# A nanobody against a Cellulosimicrobium DUF1877 protein: review of the interface

This site asks a binder to cover hydrophobic side chains while satisfying the acidic loops beside them. Burying a nonpolar patch is usually favorable, but burying a carboxylate or a backbone amide is costly unless a polar partner replaces the water it loses. The target, a DUF1877 family protein from Cellulosimicrobium, also places its N-terminus in the interface, and the nanobody has to fit around it.

Target sequence: MGILTDYFAAPDDTRAATAAALGPDSPDPLTSQPAFATVELKGIDPFVVAGTLTSLLTDRPYAEVTADARHGSLVATAGDEGPWVVSVTDTLVGALAGATPAALDEVAVRWAATEELEGSDPADLADALHRLSALCARADDAGHRLYCWTSL

Starting nanobody: EVQLVESGGGVVQPGGSLRLSCAASGFPFKLSLMSWVRQAPGKGPEWVSYILPLDSMKRYADSVKGRFTISRDNSKNTLYLQMNSLRPEDTALYYCAKPKYRRGDWYFDLSSQGTLVTVSS

A model of the two together, with the target as the first chain:
């Protein structure tokens, strides 16, 4: 049992909303390619876990970074019980895109030590951060924003 | 230290109602996923309902859908479960839980006392 938390890049909320029913990695019926550039993760929720990550990457207080209007805001739902698409802050995107590989590895150790990720392997979290950083760099280059598709 | 204290259980007749409460402290409740889990005598834990930080983001087990309502009051750090149309099979010890994520999976620590709900004629 777990929570699916797939992070993906999209040009705006309207386009991101189309991922709600089938997920962002579902093939586009016209091209047979994934509809969105996506990093599939589990248990990296876009609320507490992404908030602690943003705080660690920016050295800003947790309460400050989680007060951003985009932090975990509902963009779309496929139904009464999800799945849901929520927005991710531009602050987190910029921090991930701009971080060096060494900074990501260091943050992964600190992130693994948080209560929500207790028992996680820092190497697995470092891999997740490197994949998210690459996604965020692509999003920045394209003028896109980041979203999280969440399913229970 | 995460602390969860359940209350509101009791003995009711079939068709009755109860409202369970869970007082939470020691973690950022407002942004946390919360759940109700129940354990009937001699059975394993069963997930009843989940609620994400946004009040509209909820899910119920099929066995309780339409009869139970999960809600939260972030200003009081309190989770609720309104149970209507209770049936004998709802008899269980009810726990609120904050999931822990390990390697991307949920784990529930059911170390609290829980609150007992007994539905009998």

Residues are numbered sequentially along each chain, not by an antibody convention. Every structure here, and every gain or loss in binding, is a computational estimate rather than a measurement. Each mutant is built on, and compared with, the best design so far, called the current lead. All edits are in the binder.

## The helical patch and the target's N-terminus

The first edit, L31H, replaces a leucine that rests against target V48, Y62 and T66, all in helices. L31H is predicted to improve binding, and the mutant becomes the current lead. Histidine keeps those neighbors, reaches target F47 and H71, and hydrogen-bonds to target Y62, while its backbone bonds to that of target V48. Elsewhere, binder D105 gains a hydrogen bond to the backbone of target M1. The imidazole probably helps by packing much as leucine does while offering the tyrosine a polar partner.

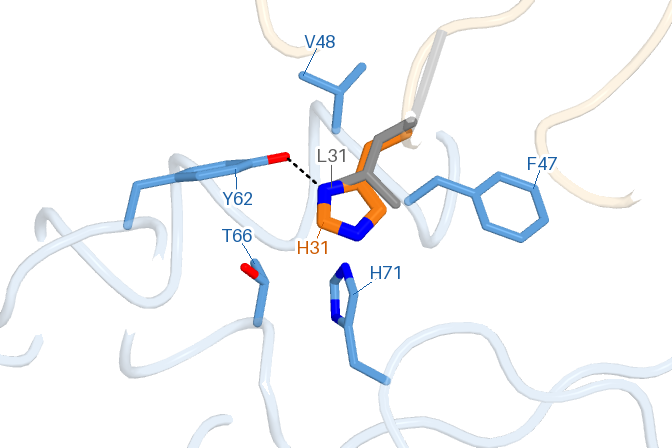
L31H beside target F47, V48, Y62, T66 and H71, with the old side chain gray, the new one orange and target residues blue. Only one of the repeated predictions is pictured each time, with dashes for its possible hydrogen bonds; some don't hold up in repeat predictions, and the text doesn't count them.

H31S+W106Y changes that histidine along with a tryptophan that covers target M1, G2, I3 and L152 and bonds to the M1 backbone. With H31S+W106Y, the predicted affinity for the target falls sharply. The mutant cannot be placed reliably on the target, so contacts cannot show which edit is responsible.

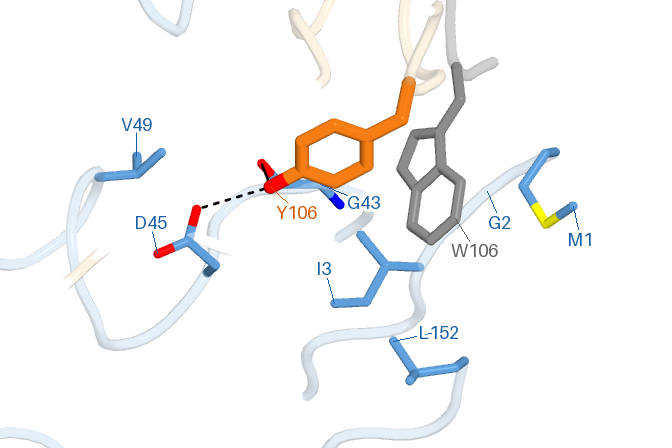
W106Y near target M1, G2, I3, G43, D45, V49 and L152.

K58L+W106T replaces the same tryptophan, plus a lysine that only grazes target D80, E81 and W84. When the pair is introduced into the current lead, modelled binding is improved, and both edits are carried forward. L58 stays peripheral. T106 keeps the backbone bond to target M1 but gives up the ring's packing, and the binder D105 bond disappears. Binder Y101 trades target K42 for I3 and V49, and binder Y50 meets target L152. A smaller residue at 106 may let its neighbors settle, although this mutant does not separate the edits.

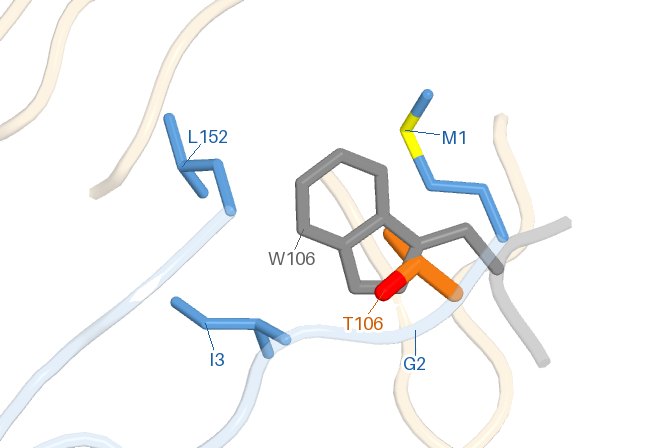
W106T beside target M1, G2, I3 and L152.

H31S+S32Y alters the histidine bonded to target V48 and Y62 and the adjacent serine, which just brushes V48. The binder bearing H31S+S32Y is expected to stick to the target far worse than the current lead. No dependable bound arrangement emerges. H31S is shared with the earlier setback, which makes it a suspect without clearing the tyrosine.

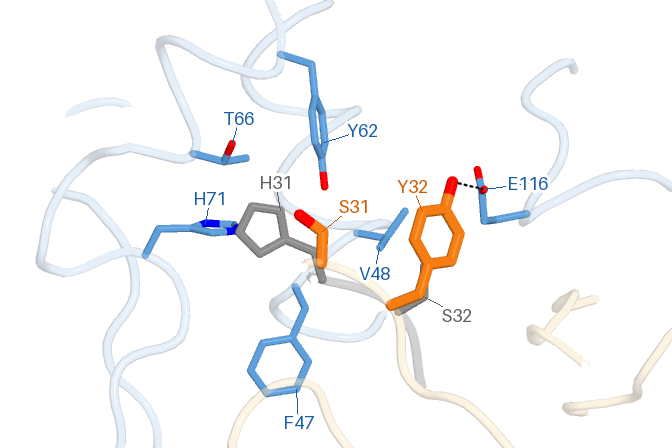
H31S+S32Y with target F47, V48, Y62, T66, H71 and E116.

## The acidic loops

K98R exchanges a lysine that lies against target E116 and forms a salt bridge with it. The K98R change decreases the binder's computed affinity, so lysine stays. Arginine bridges to both target E115 and E116, and binder P99 meets target I3, but binder T106 loses its backbone bond to target M1. The larger cation may shift the binder loop at a cost that the added charge pairing does not repay.

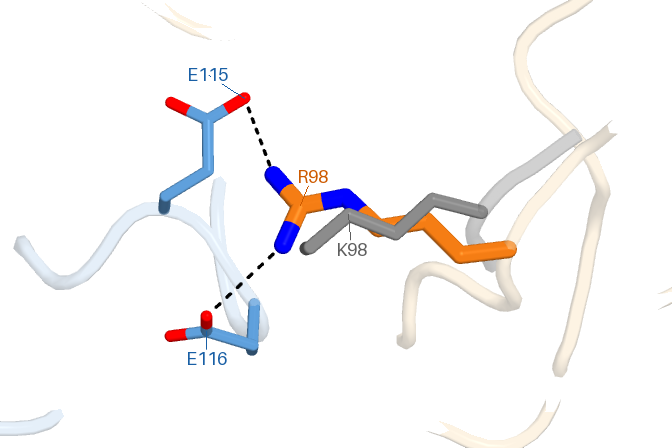
K98R facing target E115 and E116.

S32F+R59G+K98N edits the serine near target V48, the lysine paired with target E116, and an arginine that lies along target E81 and L152 and bonds to the L152 backbone. The combination seems to diminish predicted affinity greatly. It yields no trustworthy complex. Removing positive charges opposite an acidic surface is a plausible cause, but the phenylalanine could also contribute.

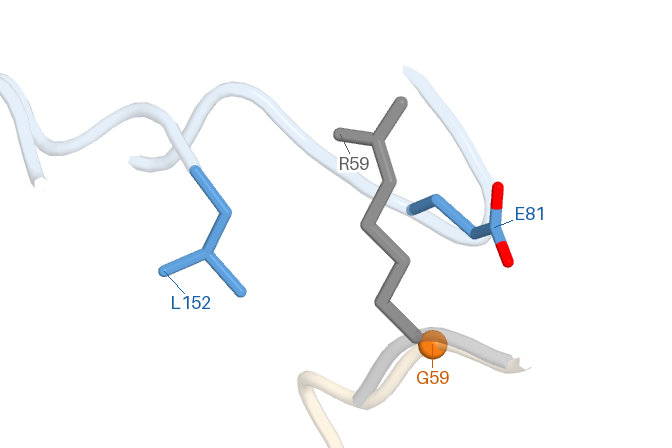
R59G near target E81 and L152, with the mutant laid onto the earlier design's pose.

## The surface around target F47 and V48

H31V+L52F changes the histidine on the helical patch and a leucine that contacts target F47, W84 and L152. H31V+L52F is predicted to weaken binding severely. The binder's position becomes uncertain. Valine is short and cannot hydrogen-bond through its side chain, which may matter, but its effect cannot be separated from that of phenylalanine.

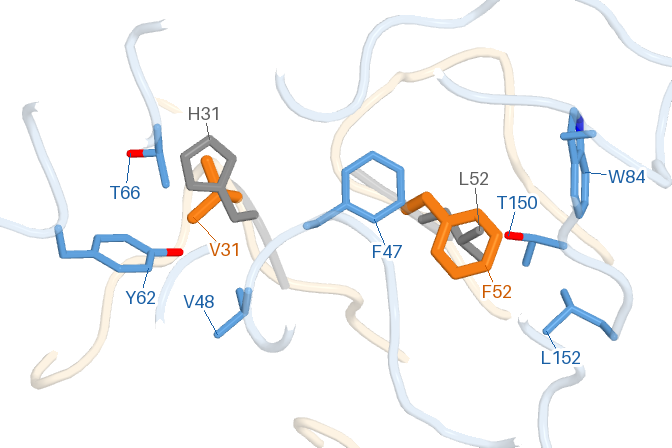
H31V+L52F among target F47, V48, Y62, T66, W84, T150 and L152.

H31S now comes alone, replacing the ring that touches target F47, V48, Y62 and T66. With H31S, computed affinity falls steeply, again without a reliable bound structure. This edit is therefore enough to account for the earlier losses in mutants that carry it. Serine is polar but probably too short to fill the patch or reach target Y62. Since the starting leucine supports a complex, size appears to matter as well as hydrogen bonding.

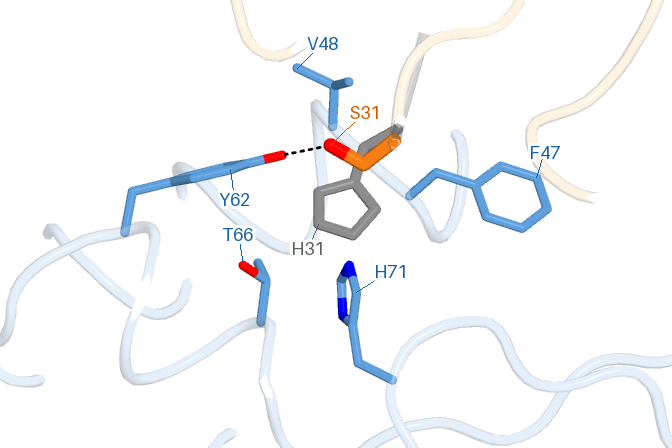
H31S opposite target F47, V48, Y62, T66 and H71.

S32Y+L52W+L54V replaces the serine near target V48, the leucine on target F47, W84 and L152, and another leucine on target L74. When these edits enter the current lead, predicted binding is greatly improved, and all are kept. Y32 lies against target V48 and E116 and hydrogen-bonds to the latter. W52 spans target I3, D45, F47 and W84, while V54 touches target F47 and L74. Binder K98 moves its salt bridge from target E116 to E115. The aromatics probably fill space left open before, though no single edit can take the credit.

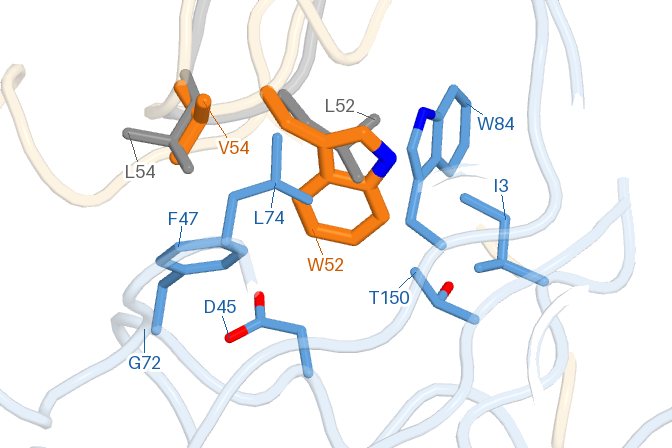
L52W+L54V against target I3, D45, F47, G72, L74, W84 and T150.

## The rim of the site

S56M+R103Y changes residues with only glancing contacts: S56 near target L74, D80 and W84, and R103 near target S120. The binder bearing this pair is predicted to hold the target less well than the current lead. M56 remains marginal. Y103 reaches target L41, I44, D124, L125 and A128 and hydrogen-bonds to target S120 and R131. However, the bonds from binder H31 to target V48 and from binder Y32 to target E116 vanish. New contacts at the rim may be pulling the binder away from more valuable ones.

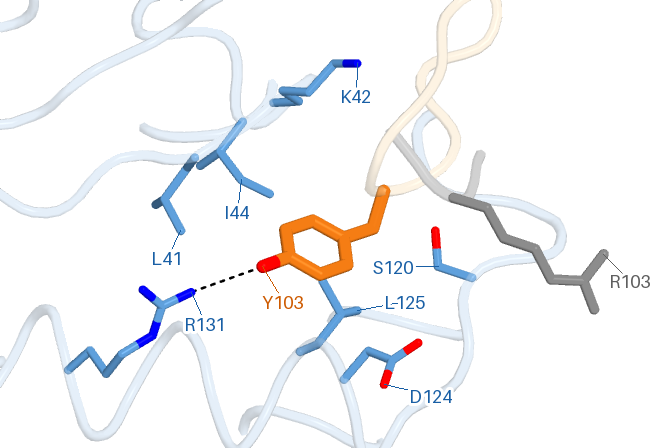
R103Y near target L41, K42, I44, S120, D124, L125 and R131.

Y32T+L58H+G104D alters the tyrosine bonded to target E116, the peripheral leucine near target E81, and a glycine that skims target M1, G2 and K42. This change decreases the binder's modelled affinity and is not kept. D104 gains a salt bridge with target K42 and a backbone bond with target G2, while H58 stays peripheral. T32 no longer reaches target E116, and binder V54 leaves target F47 and L74. Those losses plausibly outweigh the new polar contacts.

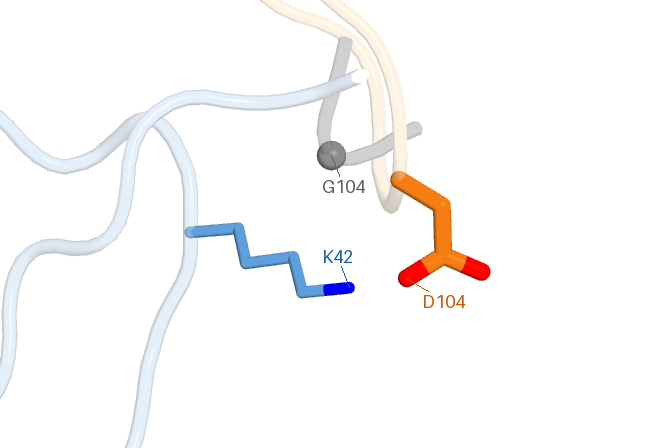
G104D beside target K42.

## The N-terminal segment and the flanks

T106W restores the starting tryptophan in place of a threonine that now touches target M1 and I3 and bonds to the M1 backbone. T106W seems to diminish predicted affinity drastically. The tryptophan touches only target I3, and the backbone bond is gone. Binder Y101 loses target D45 and V49, although binder R102 gains a salt bridge to target E118. Tryptophan does make the backbone bond in the starting design, so the likely problem is crowding in the remodelled interface, where binder W52 also reaches target I3.

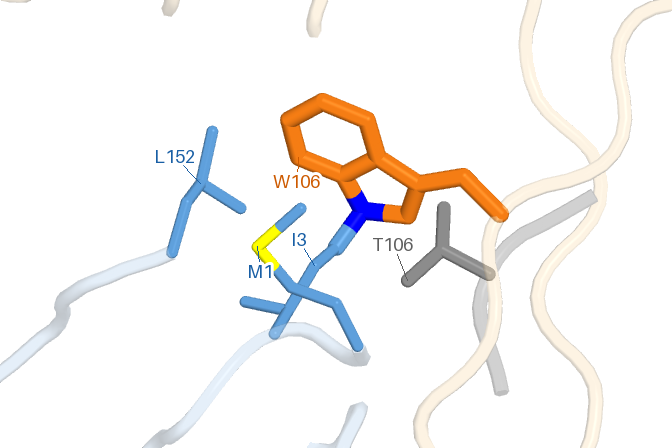
T106W next to target M1, I3 and L152.

K30S+D55E edits residues that have no persistent contact with the target. K30S+D55E improves computed binding, and the mutant becomes the current lead. Neither new side chain engages the target steadily. Binder W52 adds target P46, while packing lapses between binder P28 and target Y62 and between binder H31 and target V48. These contacts do not explain the gain.

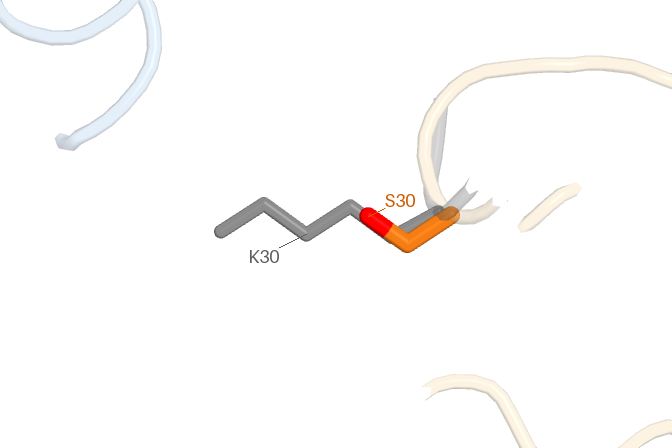
K30S, with no target residue close enough to be drawn.

K100A+F108L replaces a lysine salt-bridged to target E118 and a phenylalanine resting on target M1. With K100A+F108L, expected affinity drops a long way. L108 still touches target M1, but A100 merely brushes target E116, and binder H31 loses its backbone bond to target V48. The missing salt bridge is the most direct explanation, though the smaller residue at 108 may share the blame.

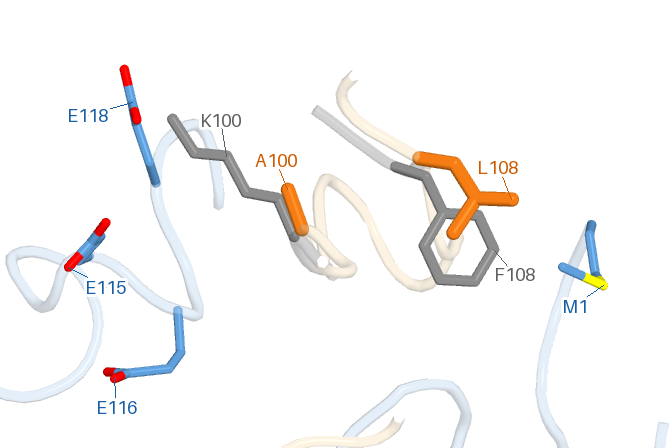
K100A+F108L with target M1, E115, E116 and E118.

## Target D45 and the neighboring helices

H31F+V54P+Y101W changes the histidine bonded to target V48 and Y62, the valine on target F47 and L74, and a tyrosine lying on target G43, D45 and V49. That tyrosine also hydrogen-bonds to D45 and, through its backbone, to target E116 and S120. When these edits are introduced into the current lead, predicted binding is much weakened. F31 packs without hydrogen bonds, and P54 keeps the valine's neighbors. W101 adds packing on target V48 and E116 but loses the bonds to D45 and S120. Extra ring surface appears to be a poor substitute for polar pairing.

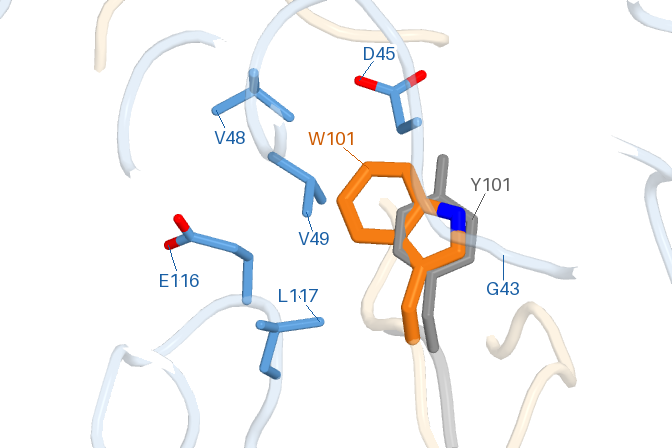
Y101W among target G43, D45, V48, V49, E116 and L117.

W52L+Y101W combines the same tyrosine edit with replacement of the tryptophan spanning target I3, D45, P46, F47 and W84. The binder bearing W52L+Y101W is modelled as sticking far worse than the current lead. L52 reaches only target F47 and L152. W101 keeps its backbone bond to target E116, but neither new residue touches target D45. Both edits may contribute, one by shrinking hydrophobic coverage and the other by removing a hydroxyl partner for the carboxylate.

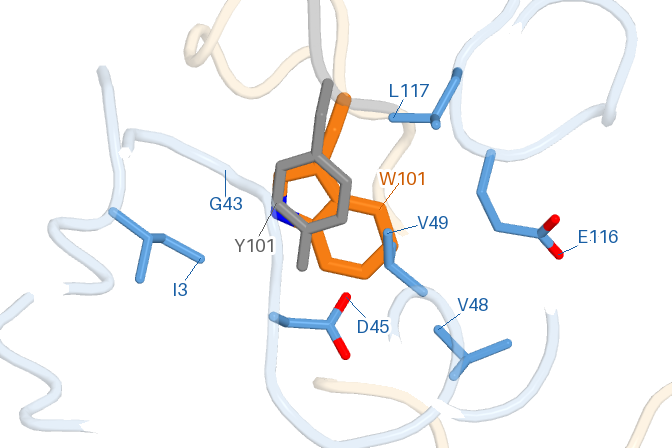
Y101W near target I3, G43, D45, V48, V49, E116 and L117.

H31M+T106Y replaces the histidine bonded to target V48 and Y62 and the threonine on target M1 and I3. The change greatly decreases the binder's predicted affinity, leaving the current lead in place. M31 touches target V48 and Y62 but bonds to neither. Y106 retains the M1 backbone bond, contacts target I3 and G43, and hydrogen-bonds to target D45, while binder Y101 loses its bond to target S120. Lost polar pairing at 31 and added bulk at 106 are both credible causes.

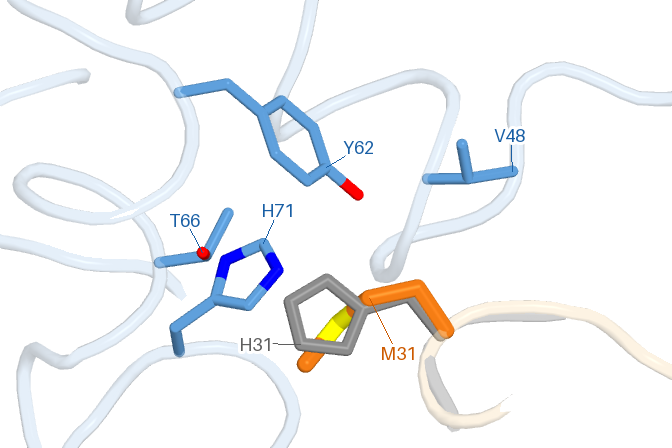
H31M beside target V48, Y62, T66 and H71.

## What the interface asks of a binder

The best design overall carries K30S+L31H+S32Y+L52W+L54V+D55E+K58L+W106T. It is predicted to bind far better than the starting nanobody, and its interface is modelled with confidence.

Final nanobody: EVQLVESGGGVVQPGGSLRLSCAASGFPFSHYLMSWVRQAPGKGPEWVSYIWPVESMLRYADSVKGRFTISRDNSKNTLYLQMNSLRPEDTALYYCAKPKYRRGDTYFDLSSQGTLVTVSS

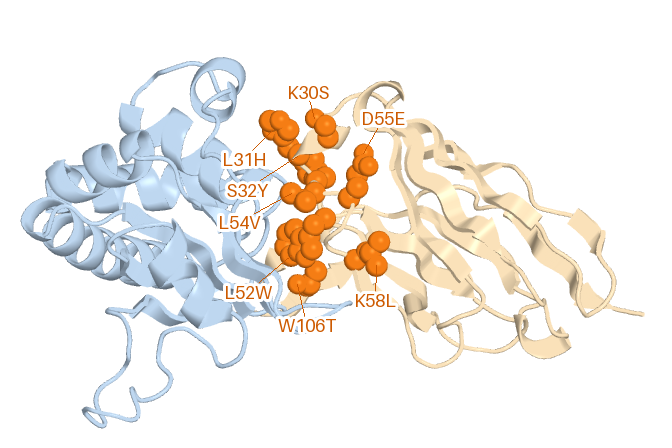
The whole final complex, with the target pale blue, the binder pale orange and side chains that differ from the start as orange spheres.

The predictions favor broad hydrophobic coverage of target F47, L74 and W84, supplied by binder W52, P53, V54 and M57. Beside that patch, they favor rings that both pack and hydrogen-bond: binder H31 with target Y62, binder Y32 with target E116, and binder Y101 with target D45. The evidence is firmest for H31, which is edited on its own; the other preferences come from combined edits.

At the target's N-terminus, the predictions prefer a compact threonine at binder position 106, with its backbone bond to target M1 intact. Opposite the acidic surface, they support keeping positive charges: binder K98 at target E115, K100 at E118, R103 at D121 and D124, and R59 and K65 at E81.

The choices to avoid in the binder, by these estimates, are serine at 31, arginine at 98, and tryptophan at 106 once W52 and its companion edits are present. Combined edits also cast doubt on nonpolar replacements for H31, tryptophan at 101, tyrosine at 106 and removal of the paired lysines. Added contacts at the rim are not favored when they come at the expense of the established hydrogen bonds.